Interviewer: How does a small helical protein grip a surface where greasy aromatic rings sit among water-loving acids? That is the problem posed by this site on a response regulator receiver from Methylobacteriaceae.

The target is: MPVSALLNRRILVVEDDYFWADELRHGLEKAGAVVHGPVASVEAALDILDPAVAVDGAILDLGLRGARAYDVAERLIARRTPFVFVTGYDAGAIPEAYAAVPRFEKPVTFDTILRALSTLMPPA

Our 70-residue starting minibinder is: SPEERFERAVELYKGLLRARLRRARAPGSKKSAAEAREEFARLARAVIGDLAERFGRPERAPRLVEEILQ

Predicted starting complex, target first:
């Protein structure tokens, strides 16, 4: 039986492409993760990131509507929650402040995303 | 190129759609084969339509859906 770095880890998914997000959720759950969301807005993501809710990692799509997409990234950094960016088809440059955060431009496979997130998480 | 990116996205989403159909038709599923196929057709139309629109190519969706449903 394979051991996964994602087993029983609580992963927040922020993405507005509902089908892609639901398929990503399925892949994460198949790897043994507990998925928070998927949510399609900054406000919903910040609601989940309430201090009482445990989140071990996150996948953050920067194609969200509104100017506040990086508010989620700042909250994740403040919580020391590892995360990766997934960017849309017309995404601009990511600010230098986030240069250390892995970034994947769509189209990207779920395996690529899951491996990157696994690498960022300490062993269980 | 933009066209290559669109083609890669279409192939990815086709794969995701087909995986969804396989799960809906797996042994132990409560849905009939006909029910699973009808739901798949509705899903494919919605998903591929949205994808094509996101790439600024909405006119491409009908033929892509036709190919997926064959």
């Amino acid at each position: 039986m394979p051991v996964s770095a994602l087993l029983n880890r609580r992963i927040l998914v922020v993405e507005d492409d509902y089908f892609w997000a639901d398929e990503l959720r399925h892949g994460l759950e198949k790897a043994g993760a507990v998925v928070h969301g998927p949510v399609a807005s900054v406000e919903a993501a910040l609601d989940i990131l309430d201090p009482a809710v445990a989140v071990d990692g996150a996948i953050l799509d920067l194609g969200l509507r509104g100017a506040r997409a990086y508010d989620v990234a700042e909250r994740l950094i403040a919580r020391r929650t590892p995360f990766v960016f997934v960017t849309g088809y017309d995404a601009g440059a990511i600010p230098e402040a986030y240069a250390a955060v892995p970034r994947f431009e769509k189209p990207v496979t779920f395996d690529t995303i899951l491996r990157a997130l696994s690498t960022l998480m300490p062993p269980a | 190129s933009p066209e290559e990116r669109f083609e890669r996205a279409v192939e990815l989403y086709k794969g995701l759609l087909r995986a969804r159909l396989r799960r809906a038709r797996a042994p132990g599923s409560k849905k009939s084969a006909a029910e699973a196929r009808e739901e798949f057709a509705r899903l494919a139309r919605a998903v591929i339509g949205d994808l094509a629109e996101r790439f600024g190519r909405p006119e491409r969706a009908p033929r892509l859906v036709e190919e997926i449903l064959q």

Designer: All structures and binding outcomes here are computed, not measured. The target offers helical F19, W20, D22, E23, H26 and F110, and loop residues including D16, D17, Y89, K106 and P107. Each round makes swaps in the baseline, the best binder so far.

Interviewer: Take R to E at position 22 with V to A at 47. Worth it?

Designer: Probably, yes. A gain in binding is predicted, and both swaps enter the baseline. Position 22, in the binder's first helix, has no steady contact either way. In the second helix, alanine 47 packs against target F19 as valine does, while binder R20 leaves that ring. Neither swap can claim the gain alone.

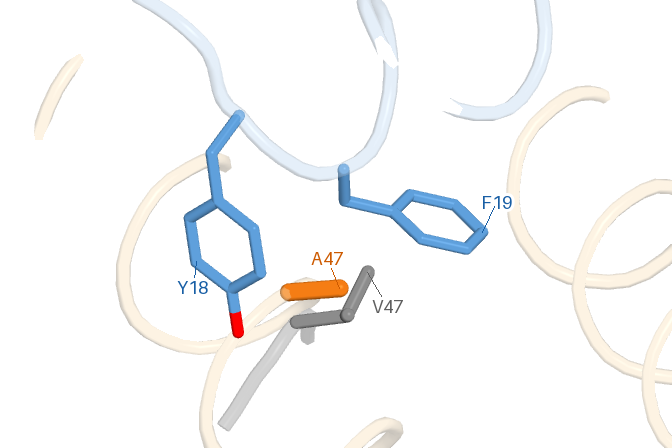
V to A at 47 beside target Y18 and F19, with the old side chain gray, the new orange and the target blue. The close-ups each come from a single predicted structure, whose polar contacts are dashed; the text counts only contacts that most of the models share.

Interviewer: With Y to A at 13 and R to K at 20, does the variant bind less well than the baseline?

Designer: Yes, far less well in the prediction, with no reliable pose. In the baseline's first helix, Y13 hydrogen-bonds to target D17 and rests on F19 and W20, while R20 forms salt bridges with target D22 and E23. Alanine lacks the ring and hydroxyl; lysine keeps the charge but may span two acids poorly.

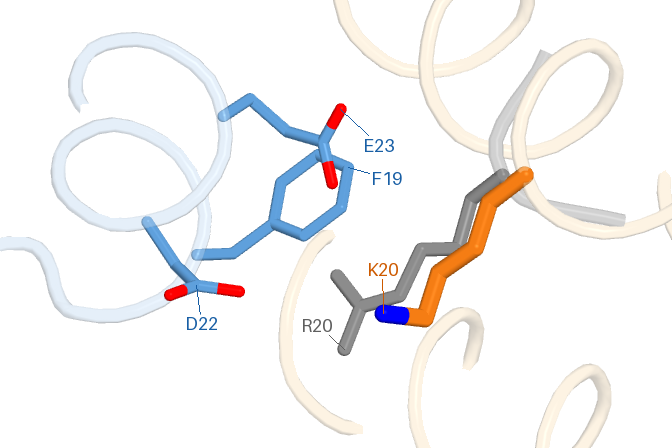
R to K at 20, overlaid on the earlier pose, near target F19, D22 and E23.

Interviewer: How do L to A at 16 and R to D at 23 alter the interaction?

Designer: It is predicted to be greatly diminished. Both lie in the first helix. Alanine still meets target F19 and E23 but loses leucine's reach to F110. Aspartate gives up arginine's salt bridge to target E23 and only grazes H26 and K30. Binder R5 also loses its hydrogen bond to the target's K106 backbone.

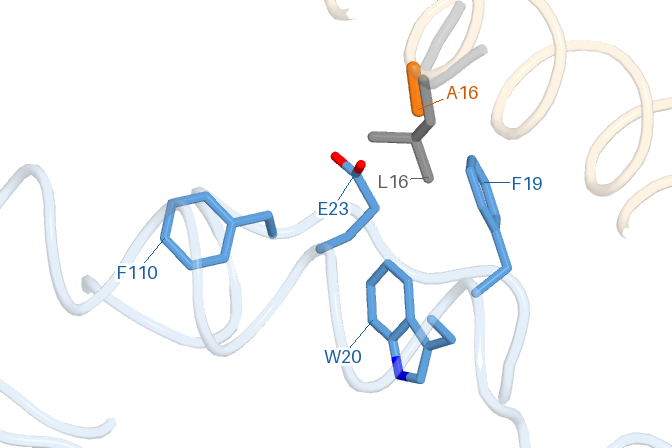
L to A at 16 among target F19, W20, E23 and F110.

Interviewer: Could L to F at 17 with R to Y at 23 weaken the interaction?

Designer: Yes, it likely weakens it severely, and no dependable pose emerges. The binder's first-helix L17 lies against target F19, where a rigid ring may not fit, and tyrosine cannot replace the charge pairing with target E23.

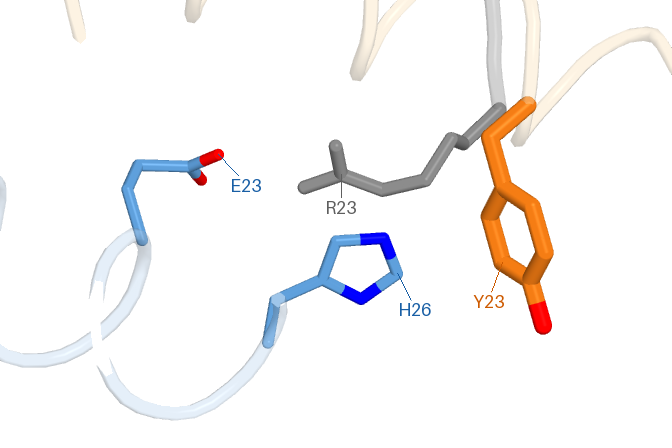
R to Y at 23, overlaid on the earlier pose, near target E23 and H26.

Interviewer: Are L to Q at 12 and L to F at 51 worth making?

Designer: Not for binding; little change is expected, so the baseline stays. First-helix glutamine 12 keeps leucine's contact with target P107, adds W20 and hydrogen-bonds to the V108 backbone. Second-helix position 51 meets target Y89 either way. Binder R20 loses its salt bridge to target E23, so gains and losses may cancel.

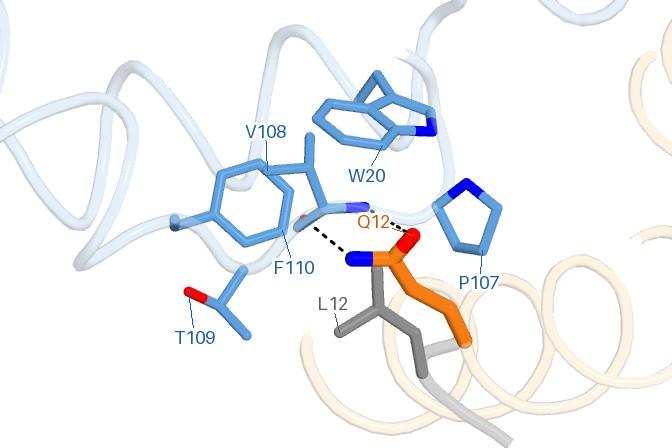
L to Q at 12 near target W20, P107 and V108.

Interviewer: Does R to Q at 5 with R to M at 23 bind less well?

Designer: Yes, much less well by prediction, without a credible pose. Early in the first helix, binder R5 lies on target Y89 and hydrogen-bonds to the K106 backbone. Glutamine is shorter, and methionine cannot form a salt bridge with target E23. Either loss could matter.

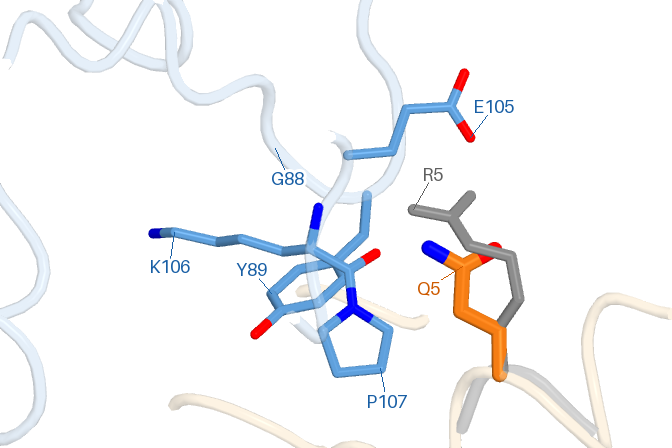
R to Q at 5, overlaid on the earlier pose, near target Y89, K106 and P107.

Interviewer: What does F to Y at 55 do to the interaction?

Designer: The modelled interaction is enhanced, and the baseline takes the tyrosine. Both rings pack from the second helix against target Y89. The hydroxyl may suit a partly exposed edge, but no new contact explains the gain.

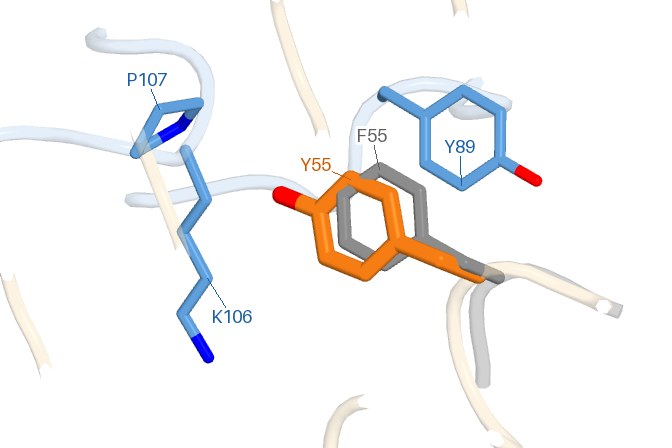
F to Y at 55 near target Y89, K106 and P107.

Interviewer: Could R to W at 8 with Y to I at 13 weaken it?

Designer: Yes, a steep drop is predicted, with no trustworthy pose. First-helix R8 touches target P107, which tryptophan might crowd. Isoleucine, like alanine earlier, cannot supply tyrosine's hydrogen bond to target D17.

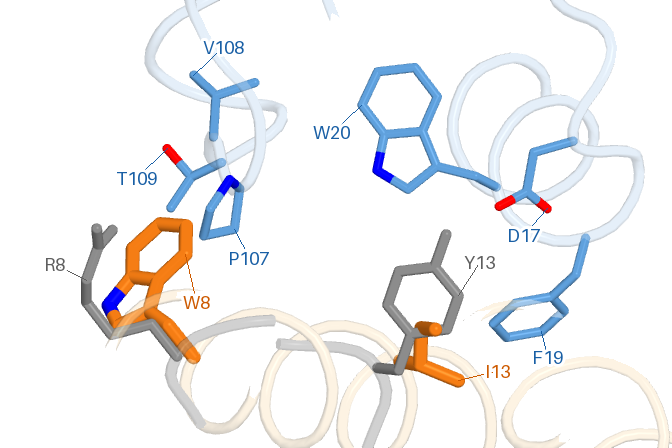
R to W at 8 and Y to I at 13, overlaid on the earlier pose, near target D17, F19, W20 and P107.

Interviewer: How about L to Q at 12 with L to E at 17?

Designer: Probably not worthwhile; binding is predicted to fall sharply, and the pose is uncertain. Binder L12 only brushes target W20, P107 and V108, and glutamine is tolerated there in round five. Suspicion therefore falls on glutamate, which replaces a greasy contact with target F19 by a negative charge near an acidic surface.

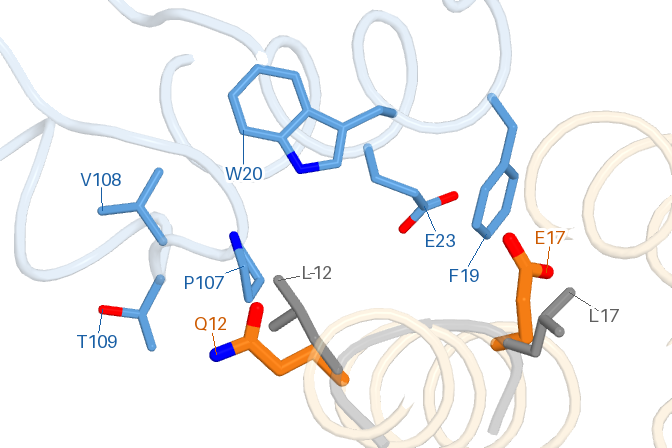
L to Q at 12 and L to E at 17, overlaid on the earlier pose, near target F19, W20, E23 and P107.

Interviewer: With R to L at 5 and A to G at 9, is binding poorer?

Designer: Yes, far poorer as modelled, and the binder shifts. Leucine keeps arginine's contact with target Y89 but loses P107. Glycine hardly reaches that proline, which alanine's methyl packs against, and may also loosen the first helix.

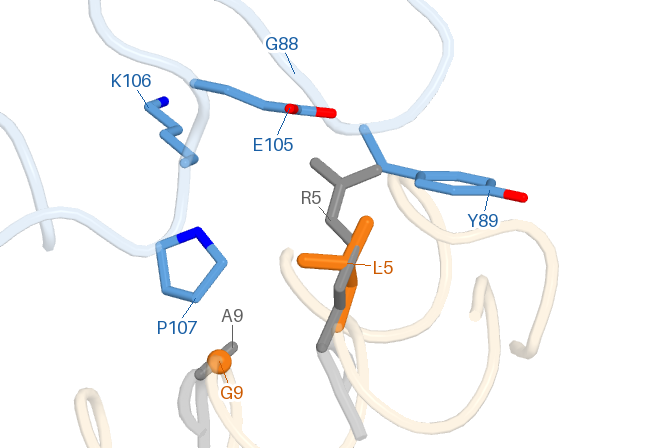
R to L at 5 and A to G at 9 near target Y89, K106 and P107.

Interviewer: How does L to F at 12 alter the interaction?

Designer: It is greatly diminished in the prediction. The ring packs against target W20, P107 and V108, which leucine only skims, but binder A9 loses P107 and binder Y13 loses W20. The added bulk seems to displace its neighbors.

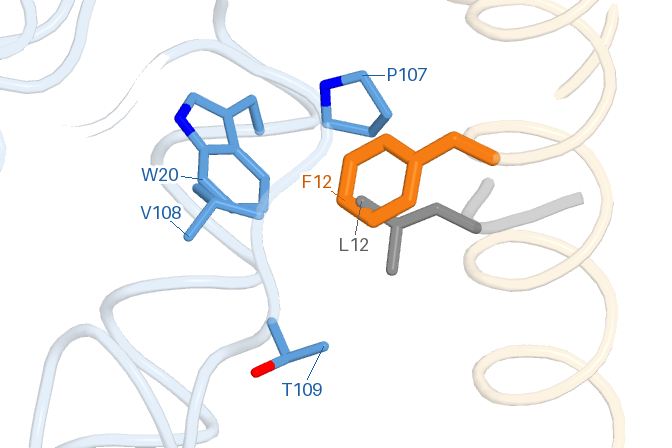
L to F at 12 beside target W20, P107 and V108.

Interviewer: Could A to M at 9 weaken the interaction?

Designer: Yes, it likely weakens it drastically, leaving no convincing pose. Binder A9 sits directly against target P107, apparently with too little room for a long side chain.

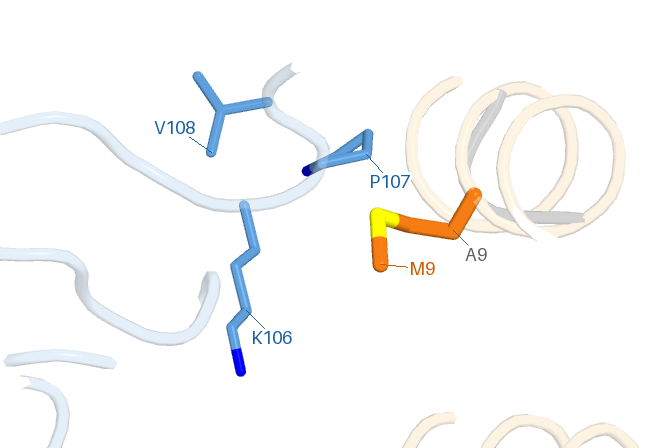
A to M at 9, overlaid on the earlier pose, near target K106, P107 and V108.

Interviewer: Is K to R at 14 with L to V at 43 worth it?

Designer: Probably, yes. Stronger binding is predicted, and both join the baseline. First-helix position 14 makes no lasting contact with either residue. Second-helix valine 43 packs on target F19 as leucine does. A smaller neighbor may suit that ring, but the contacts do not settle which swap helps.

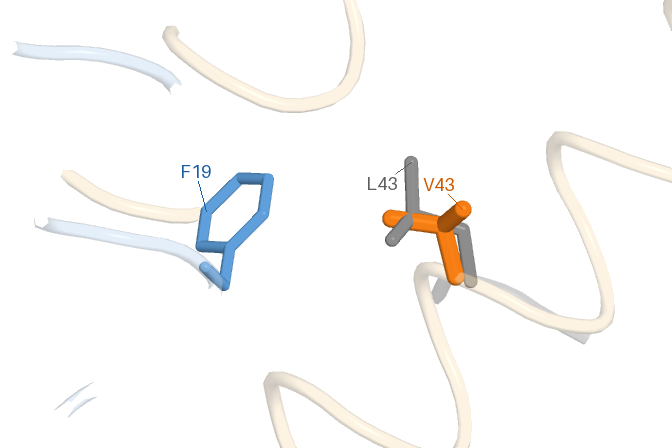
L to V at 43 beside target F19.

Interviewer: Does F to Q at 40 with Y to F at 55 bind less well?

Designer: Yes, predicted binding is far weaker. Second-helix position 40 stays off the target, and 55 still meets target Y89. Yet binder R20 loses both salt bridges, and binder R54 its hydrogen bond to the target's D16 backbone. This undoes round seven, and glutamine may also disturb the binder's own packing.

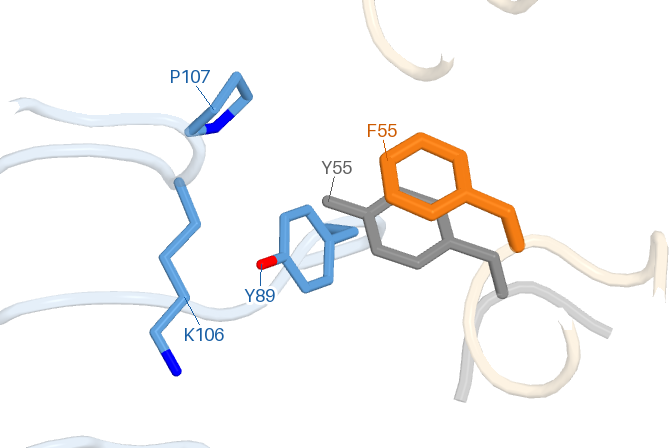
Y to F at 55 near target Y89, K106 and P107.

Interviewer: What follows from L to R at 17 with R to H at 20?

Designer: The interaction is predicted to be much diminished, with no well-defined pose. Arginine puts a charge where leucine covers target F19. Histidine, short and mostly neutral, is a poor substitute for the arginine bridging target D22 and E23.

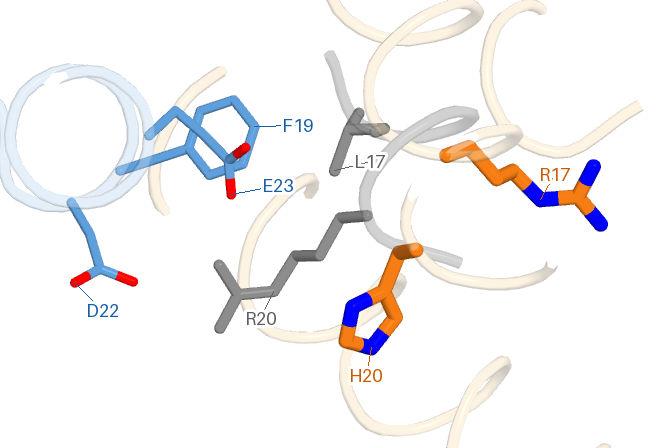
L to R at 17 and R to H at 20, overlaid on the earlier pose, near target F19, D22 and E23.

Interviewer: Could R to L at 5 with L to Y at 12 weaken it?

Designer: Yes, a large loss is expected, and the binder docks differently. Position 5 moves from target Y89 to F19, and position 12 from target P107 to D17, F19 and W20. As with phenylalanine, a ring at 12 may not fit the original arrangement.

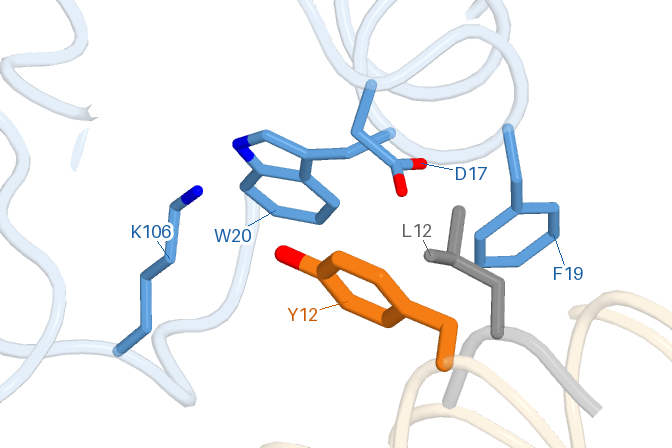
L to Y at 12, with the old binder overlaid on the new pose, near target D17, F19, W20 and K106.

Interviewer: Is R to Y at 54 worth making?

Designer: Probably not; binding is predicted to fall. From the second helix, arginine forms salt bridges with target D16 and D17 and hydrogen-bonds to the D16 backbone. Tyrosine instead packs on target Y89 and makes a backbone hydrogen bond with it, apparently too little to replace the charge pairing.

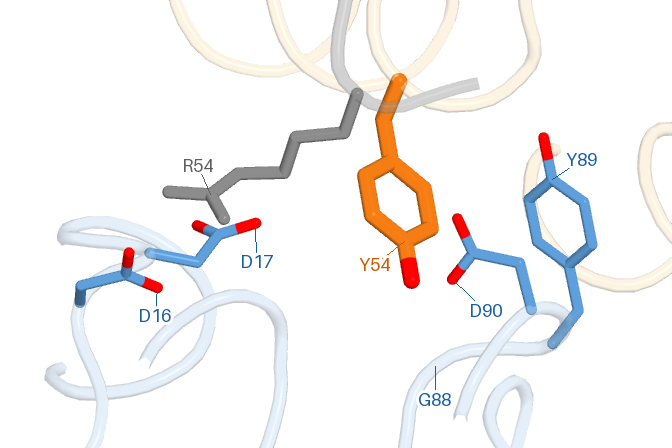
R to Y at 54 near target D16, D17 and Y89.

Interviewer: Which design comes out best?

Designer: The one from round thirteen, carrying R14, E22, V43, A47 and Y55. It has a confident modelled interface and is predicted to bind far better than the start.

Its sequence is: SPEERFERAVELYRGLLRARLERARAPGSKKSAAEAREEFARVARAAIGDLAERYGRPERAPRLVEEILQ

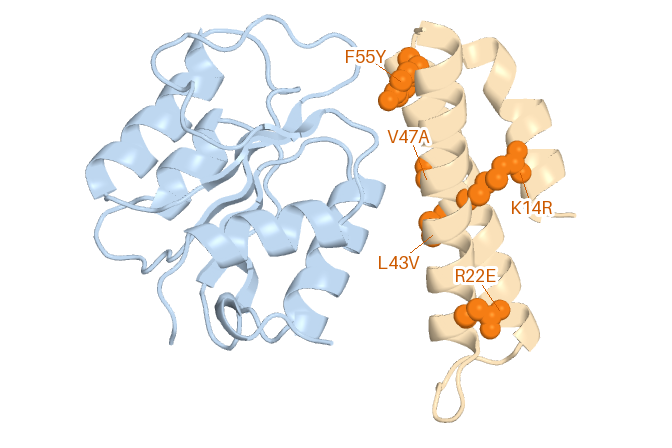
The final complex, with the target pale blue, the binder pale orange and side chains differing from the start as orange spheres.

Interviewer: What does this target want from a binder?

Designer: The predictions favor a nonpolar cradle for target F19, built from binder L16, L17, V43 and A47, with binder Y13 covering target F19 and W20 and hydrogen-bonding to D17. Around it they favor arginines at 20, 23 and 54 facing the target's acids, though only 54 is tested alone. Binder R5 and Y55 suit target Y89, while small A9 and moderate L12 suit target P107.

They disfavor bulk at 9, rings at 12 and loss of arginine at 54. Less certainly, because those swaps come in pairs, they disfavor charge or a ring at 17, shrinking 16, and replacing Y13 or the arginines at 5, 20 and 23.